Reading a nanobody interface with an MD-2-related lipid-recognition protein

The starting design is a nanobody that sits against strands and loops of an MD-2-related lipid-recognition domain-containing protein from Blattodea. None of these binders has been made or tested, and all structures and binding effects are predictions.

Target sequence: MLLAVASSTPVESCKEEGKSHEESDNFVIGSCTRQPCKLKRKSTIDLEFKFIAPEDTPSITNNVHARILGIPFPFFGVDGTDACGQIFNPDGSKAGCPLKGGRQYVYKNSFKVLEVYPKLKVVVHWALTSPKNRDVMCFNVPAKITG

Starting nanobody: DVQLVESGGGLVQAGGSLRLSCAASGFTISSYLMYWGRQAPGKGREWVSGIFPGSDTTAYASSVKGRFTISRDNAKNTLYLQMNNLKPEDTALYYCVKPKDDDIPVDLDDDEYLYWGQGTQVTVSS

In silico complex, binder last:
Amino acid sequence: MLLAVASSTPVESCKEEGKSHEESDNFVIGSCTRQPCKLKRKSTIDLEFKFIAPEDTPSITNNVHARILGIPFPFFGVDGTDACGQIFNPDGSKAGCPLKGGRQYVYKNSFKVLEVYPKLKVVVHWALTSPKNRDVMCFNVPAKITG
Amino acid sequence: DVQLVESGGGLVQAGGSLRLSCAASGFTISSYLMYWGRQAPGKGREWVSGIFPGSDTTAYASSVKGRFTISRDNAKNTLYLQMNNLKPEDTALYYCVKPKDDDIPVDLDDDEYLYWGQGTQVTVSS
């Protein structure tokens, strides 16, 4: 059957502000299918994306913030945490670290939208960063915190 | 009525410190996202630091991180900016900012949705 439609999230490139990500079909953030992604307070948002590791990478760290009025607030409970436990093979089995350059992986995570967050527009920056301070994967997504 | 009154600015030599205050009235400062912003002569507005309600999670522009500290005193309903190791580039009018409602835009040029104080001048001589 050829017409299964996957609902992907349109995300933006970290390289050029406002430009669509080169592999935008690879991202699913909650139920978001158009920007801005609505992030309802008191909910948990599941997020998943596919990527190809650009080089052999021994470990990766979540580098995640919400840019609000130009200021990057660290994403509570996610930013700075180890990301290796969130890496899977395309078949759904755990991969972890190290990553083999040229191989495809799937990243899975979730985050809570806290009730104390003000209902405002944000730009969510999500990156997986190697020990060499290089991004294995990076995207931005305009979002709105809702109630 | 919401009012924001900044104080604590002045003339200081490079390497010095200042502590800015923003006395707030008409709302409970700990319940809202609060910012310090600044504007140098002939330049656009620059956001300096912000503090979340509840958890008091803080964030800083890269130009001031490690030197400036935002805080609030809930008993005094006052926002603070401790500025250490000041540089001539920090010379600006500093003002505190409160969103009018929870629905604020993400860009800096939409004054319609923000309350501003009058500002306090910081001048850093070399």
């Amino acid at each position: 059957m050829l017409l299964a439609v996957a609902s992907s999230t349109p995300v933006e490139s970290c390289k050029e502000e406002g430009k669509s990500h080169e592999e935008s079909d690879n991202f699913v953030i909650g139920s978001c299918t158009r920007q801005p992604c609505k992030l309802k307070r008191k909910s948990t948002i599941d997020l998943e994306f596919k990527f190809i590791a650009p080089e052999d990478t021994p470990s990766i760290t979540n580098n995640v913030h919400a840019r609000i009025l130009g200021i990057p607030f660290p994403f509570f409970g996610v930013d700075g945490t180890d990301a290796c436990g969130q890496i899977f093979n395309p078949d759904g089995s755990k991969a972890g670290c190290p990553l083999k350059g040229g191989r495809q992986y799937v990243y899975k995570n979730s985050f809570k939208v806290l009730e104390v967050y003000p209902k405002l527009k944000v730009v969510v920056h999500w990156a997986l960063t190697s020990p060499k301070n290089r991004d294995v994967m990076c995207f931005n997504v305009p979002a709105k915190i809702t109630g | 009525d919401v009012q924001l009154v900044e104080s604590g600015g002045g003339l200081v030599q490079a390497g010095g410190s200042l502590r800015l205050s923003c006395a707030a009235s008409g709302f409970t400062i700990s319940s809202y996202l609060m910012y310090w912003g600044r504007q140098a002569p002939g330049k656009g507005r620059e956001w300096v630091s912000g503090i979340f309600p509840g958890s008091d999670t803080t964030a800083y522009a890269s130009s001031v991180k490690g030197r400036f500290t935002i805080s609030r005193d809930n008993a005094k309903n006052t926002l603070y900016l401790q500025m250490n190791n000041l540089k001539p580039e920090d010379t600006a009018l500093y003002y505190c900012v409160k969103p009018k409602d929870d629905d604020i835009p993400v860009d800096l040029d939409d004054d319609e949705y923000l309350y501003w104080g009058q500002g306090t001048q910081v001048t850093v001589s070399s």

Numbering runs sequentially along each chain, without an antibody scheme. The binder's Leu33 and Tyr35 (CDR1), Trp47 (framework), Phe52 and Ala59 (CDR2) and Leu108 (CDR3) cover a hydrophobic target patch of Ile68, Leu69, Ile71, Phe73, Tyr117 and Pro118. Tyr35 also hydrogen-bonds to the backbone of target Ile68. Every mutation is in the binder, and each mutant is built from and compared with the template, the best design so far.

Problem: Does binding get worse or better with methionine in place of Tyr35 and tryptophan in place of Phe52?

Solution: Much worse, the prediction says. Tyr35 lies against target Leu69, Ile71 and Phe73, and Phe52 against Ile68, Phe73, Tyr117 and Pro118. The mutant has no reliable placement. Methionine cannot replace the tyrosine's hydroxyl and tryptophan may crowd the patch, though either could be responsible.

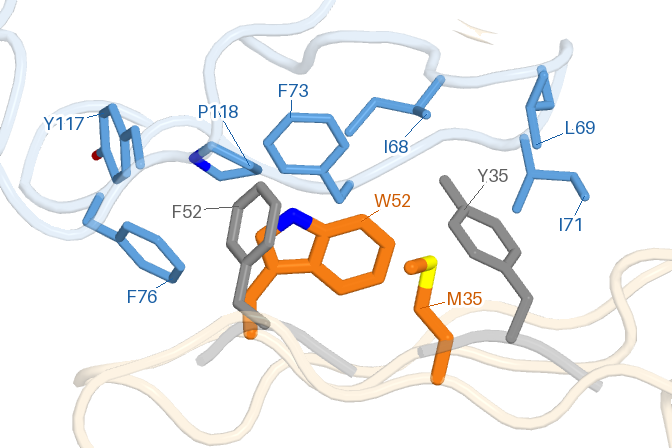
Met35 and Trp52 near target Ile68, Phe73 and Tyr117, with old side chains gray, new ones orange and target residues blue. Throughout, dashed lines are the polar contacts of just the one model drawn; the text counts only contacts that most of the models share.

Problem: How is binding affected by proline in place of Asp102 and threonine in place of Ile104?

Solution: Negatively, as modelled. Both original CDR3 residues only graze target Lys119 and Leu120, so little direct contact is at stake. Proline may restrict the loop's shape, but the mutant's position is too uncertain to tell.

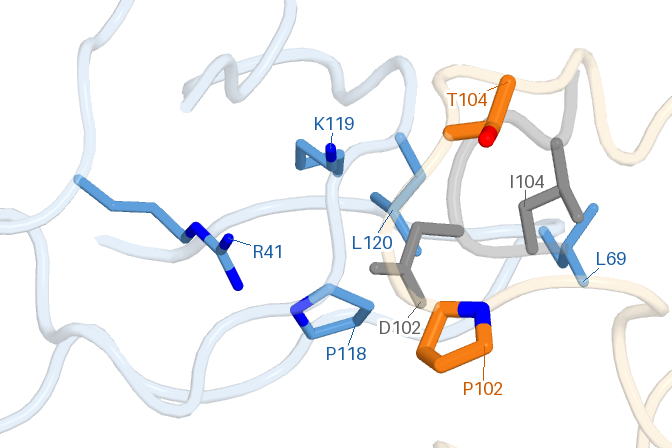
Pro102 and Thr104, laid onto the template's pose, near target Lys119 and Leu120.

Problem: With asparagine in place of Asp102 and leucine in place of Asp103, does binding go down?

Solution: Yes, predicted binding falls sharply. Asp102 brushes target Lys119, and Asp103 brushes Lys119 and Lys144. Removing two negative charges beside these lysines may cost attraction, although no dependable pose confirms it.

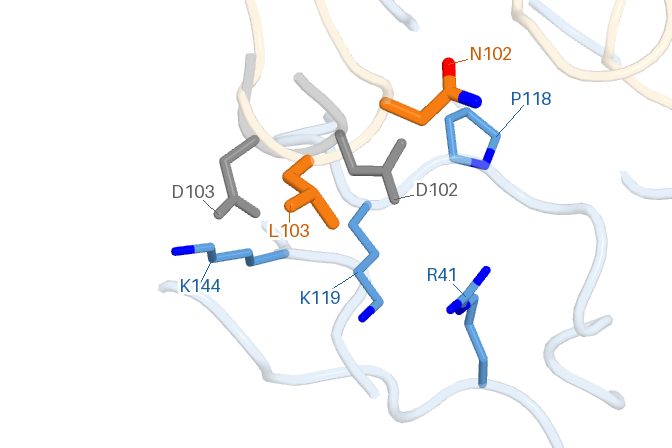
Asn102 and Leu103 near target Lys119 and Lys144.

Problem: Is binding worse or better with serine in place of Phe52 and arginine in place of Pro53?

Solution: Worse, most likely. Serine is small and polar, probably a poor cover for target Phe73 and Tyr117. Pro53 scarcely reaches target Val116, but its ring may shape CDR2. The model cannot place this mutant with confidence.

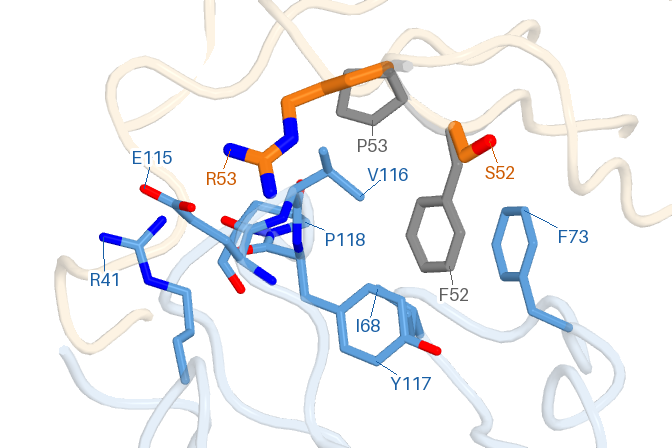
Ser52 and Arg53, laid onto the template's pose, near target Phe73, Val116 and Tyr117.

Problem: What happens to binding with proline in place of Phe52 and glycine in place of Pro105?

Solution: It is expected to suffer badly, and no clear pose emerges. Proline removes the aromatic ring from the hydrophobic patch and constrains the backbone. Glycine may loosen CDR3 where Pro105 skims target Lys121.

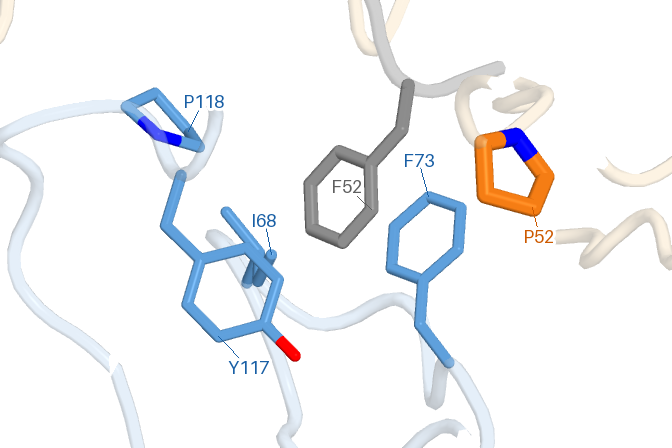
Pro52 near target Ile68, Phe73, Tyr117 and Pro118.

Problem: Does binding drop with methionine in place of Leu33 and leucine in place of Pro53?

Solution: Yes, steeply in the prediction. Leu33 rests on target Phe73 and Pro118, while Pro53 is peripheral. Both replacements are hydrophobic, so shape or backbone flexibility may matter, but the mutant's contacts are unresolved.

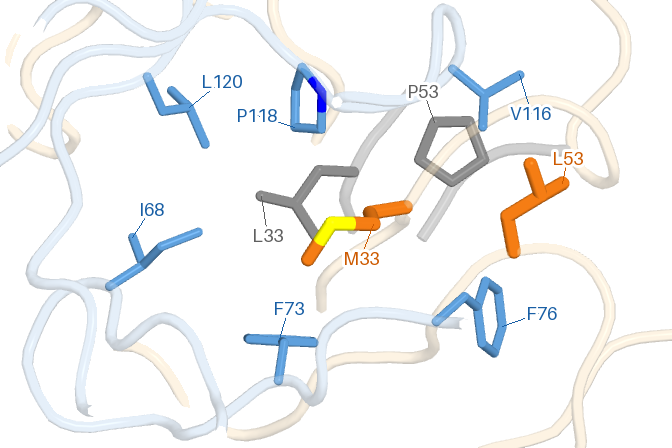
Met33 and Leu53 near target Phe73, Val116 and Pro118.

Problem: Which way does binding move with tryptophan in place of Pro105 and tyrosine in place of Asp107?

Solution: Far down, most likely. The original residues lightly touch target Lys121 and Leu69, respectively. Two large rings may be hard to fit here, and a negative charge is lost. No trustworthy pose separates these possibilities.

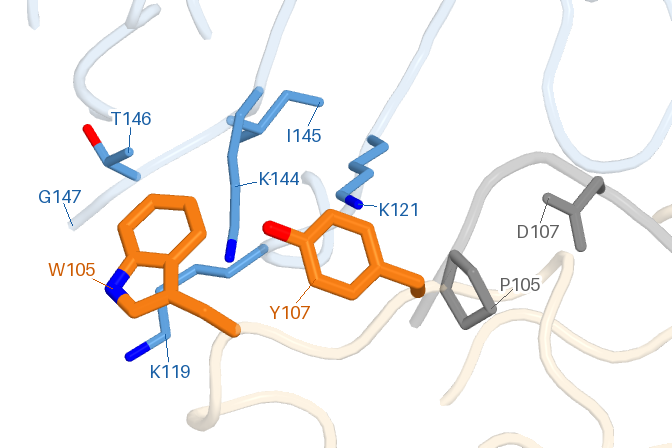
Trp105 and Tyr107, laid onto the template's pose, near target Lys121, Lys144 and Thr146.

Problem: How does binding respond to lysine in place of Asp103 and tryptophan in place of Val106?

Solution: Unfavorably, by the prediction, with the placement left uncertain. Lysine puts positive charge near target Lys119 and Lys144, which may repel it. Tryptophan adds considerable bulk where Val106 just reaches target Leu69 and Lys121.

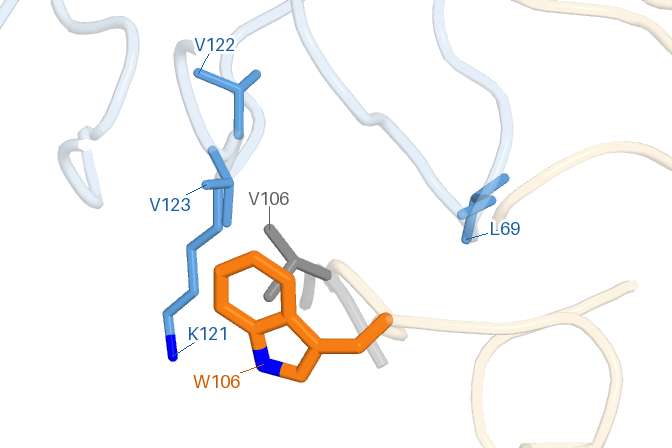
Trp106 near target Leu69 and Lys121.

Problem: With methionine in place of Asp103 and phenylalanine in place of Ile104, does binding weaken?

Solution: Yes, it is computed to weaken. The original pair makes only glancing contact around target Lys119, and the larger hydrophobic pair finds no convincing pose. Losing Asp103's charge is again a possible cause.

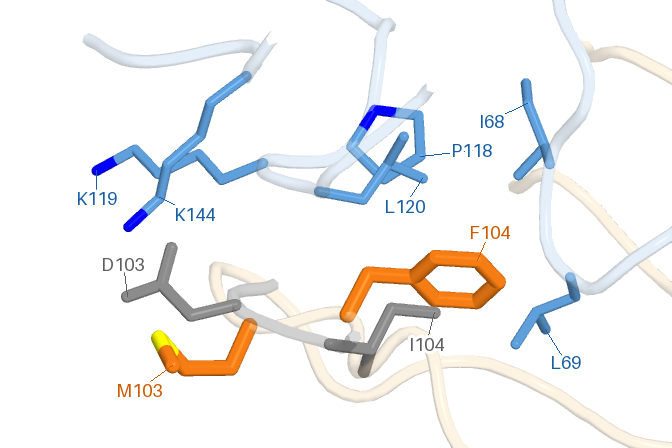
Met103 and Phe104 near target Lys119, Leu120 and Lys144.

Problem: Does binding get worse or better with isoleucine in place of Leu33 and tyrosine in place of Phe52?

Solution: Most likely neither. Ile33 keeps target Phe73 and Pro118 and adds Ile68. Tyr52 keeps Phe73, Tyr117 and Pro118 but trades Ile68 for Phe76, which binder Thr57 now also meets. These conservative mutations seem to redistribute the packing without improving it, so the template stays.

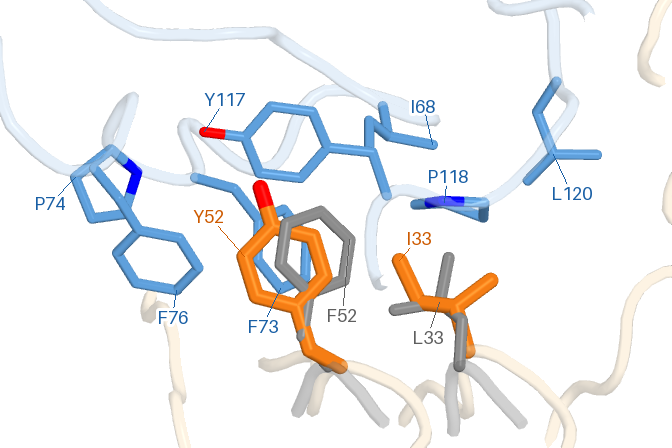
Ile33 and Tyr52 near target Ile68, Phe73, Phe76 and Pro118.

Problem: How is binding affected by leucine in place of Asp102 and tyrosine in place of Asp103?

Solution: Negatively, in the model, which offers no firm placement. Both acids beside target Lys119 are gone. Every mutant replacing Asp103 has fared worse, suggesting that its charge is useful, though it is never changed alone.

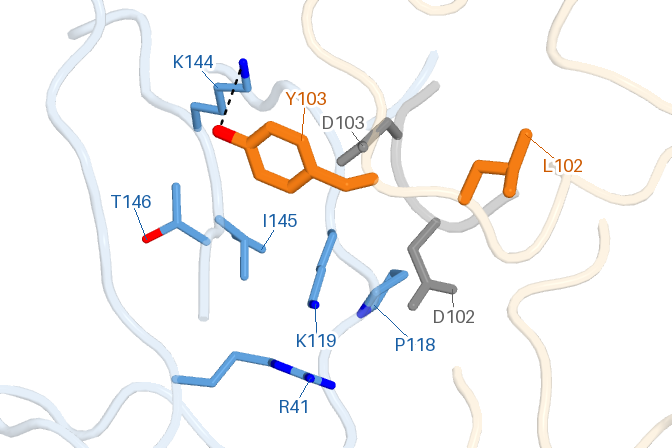
Leu102 and Tyr103 near target Lys119 and Lys144.

Problem: With valine in place of Pro99 and asparagine in place of Asp102, does binding go down?

Solution: No, predicted binding goes up instead. CDR3 position 99 has no lasting target contact before or after, and Asn102 merely grazes Lys119, losing Asp102's faint touch on Leu120. The contacts do not explain the gain. Asn102 also appears in the poor mutant with Leu103, so its context seems to matter. This mutant becomes the template.

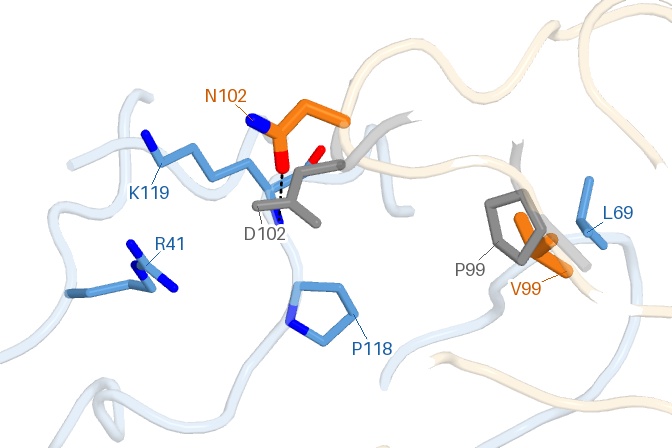
Val99 and Asn102, shown with target Pro118 and Lys119.

Problem: Is binding worse or better with serine in place of Leu33 and leucine in place of Gly50?

Solution: Much worse, most likely, with no credible pose. Serine gives up Leu33's hydrophobic cover of target Phe73. Gly50, in CDR2, sits just within reach of target Ile71 and Phe73, where there may be no room for leucine.

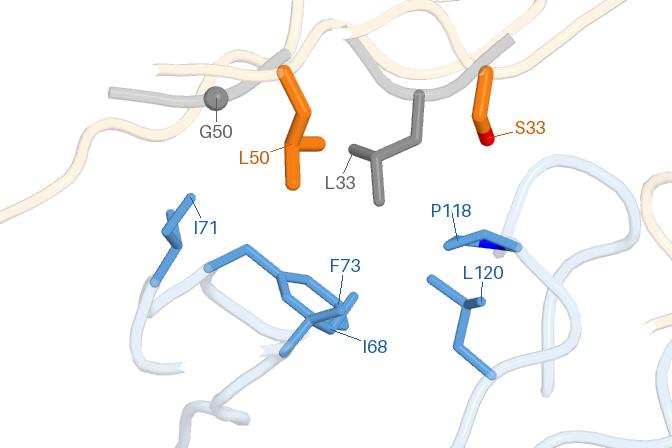
Ser33 and Leu50 near target Ile71 and Phe73.

Problem: What do threonine in place of Ile104 and valine in place of Pro105 do to binding?

Solution: They are predicted to strengthen it. Pro105 has no steady contact in the template, whereas Val105 nestles against target Leu120, Lys121, Lys144 and Thr146. Binder Val106 also gains Leu120, while position 104 shifts its light touch from Leu120 to Lys119. Valine's compact, branched shape may suit these strands, although the two mutations are not tested separately. Both join the template.

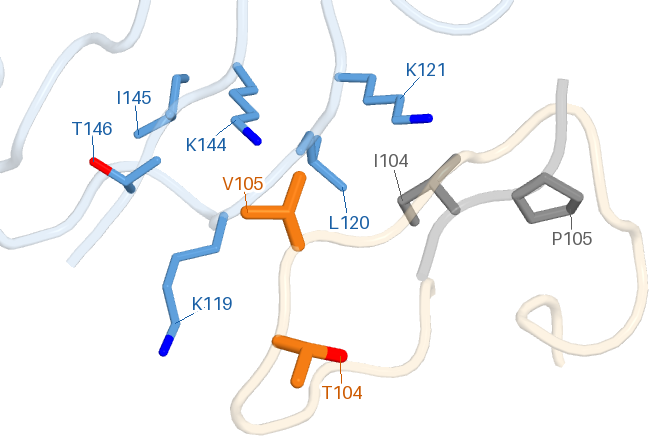
Thr104 and Val105 near target Leu120, Lys121, Lys144 and Thr146, with the old binder laid onto the new pose.

Problem: Does binding fall with leucine in place of Phe52 and arginine in place of Gly54?

Solution: No, it is expected to rise. Leu52 keeps target Phe73 and Tyr117 but lets go of Ile68 and Pro118, while binder Tyr35 gains packing on Ile68. In CDR2, Gly54 has no steady contact, and Arg54 lands near target Arg41, a potentially repulsive pairing. The contacts do not clearly account for the improvement. Both mutations are kept.

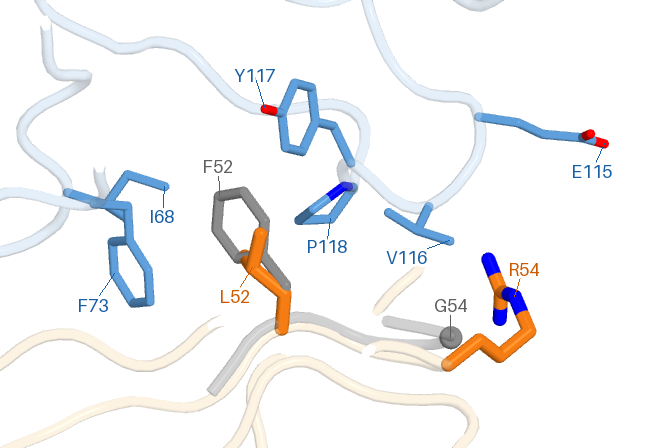
Leu52 and Arg54 near target Phe73, Glu115 and Tyr117.

The best design carries Leu52, Arg54, Val99, Asn102, Thr104 and Val105. Its predicted binding is far better than the starting design's, with moderate confidence in the interface.

Final nanobody: DVQLVESGGGLVQAGGSLRLSCAASGFTISSYLMYWGRQAPGKGREWVSGILPRSDTTAYASSVKGRFTISRDNAKNTLYLQMNNLKPEDTALYYCVKVKDNDTVVDLDDDEYLYWGQGTQVTVSS

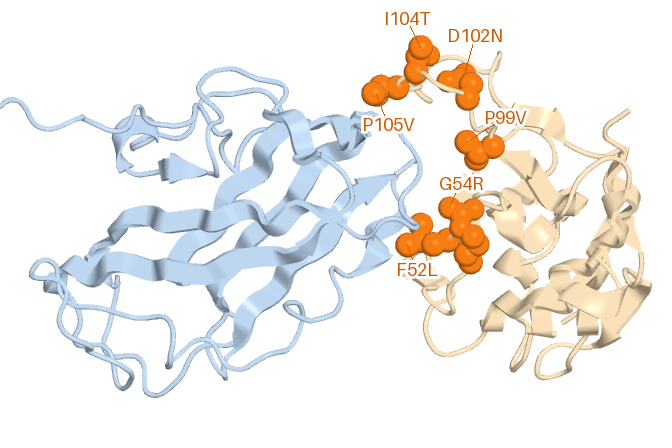
The final complex, with the target pale blue, the binder pale orange and side chains that differ from the start as orange spheres.

The predictions favor hydrophobic cover of target Ile68, Leu69, Ile71, Phe73 and Tyr117. Binder Tyr35 provides a ring and a hydrogen bond, supported by Trp47, Ala59 and Leu108. Position 52 accommodates leucine, phenylalanine or tyrosine, and position 33 leucine or isoleucine. Pro53 and Thr57 extend the cover to target Pro118 and Phe76.

Along target Lys119 to Lys121, the predictions favor compact hydrophobic side chains with acids nearby. Binder Val105 and Val106 press on Leu120, and Val106 forms backbone hydrogen bonds with Lys119 and Lys121. Asp103 hydrogen-bonds to Lys119 through a backbone group, and Asp107 makes a salt bridge with Lys121.

With the caution that all mutations come in pairs, the predictions argue against replacing Tyr35, Pro53 or Asp103, putting serine at 33 or 52, enlarging Gly50, or adding bulky aromatics at positions 103 to 107.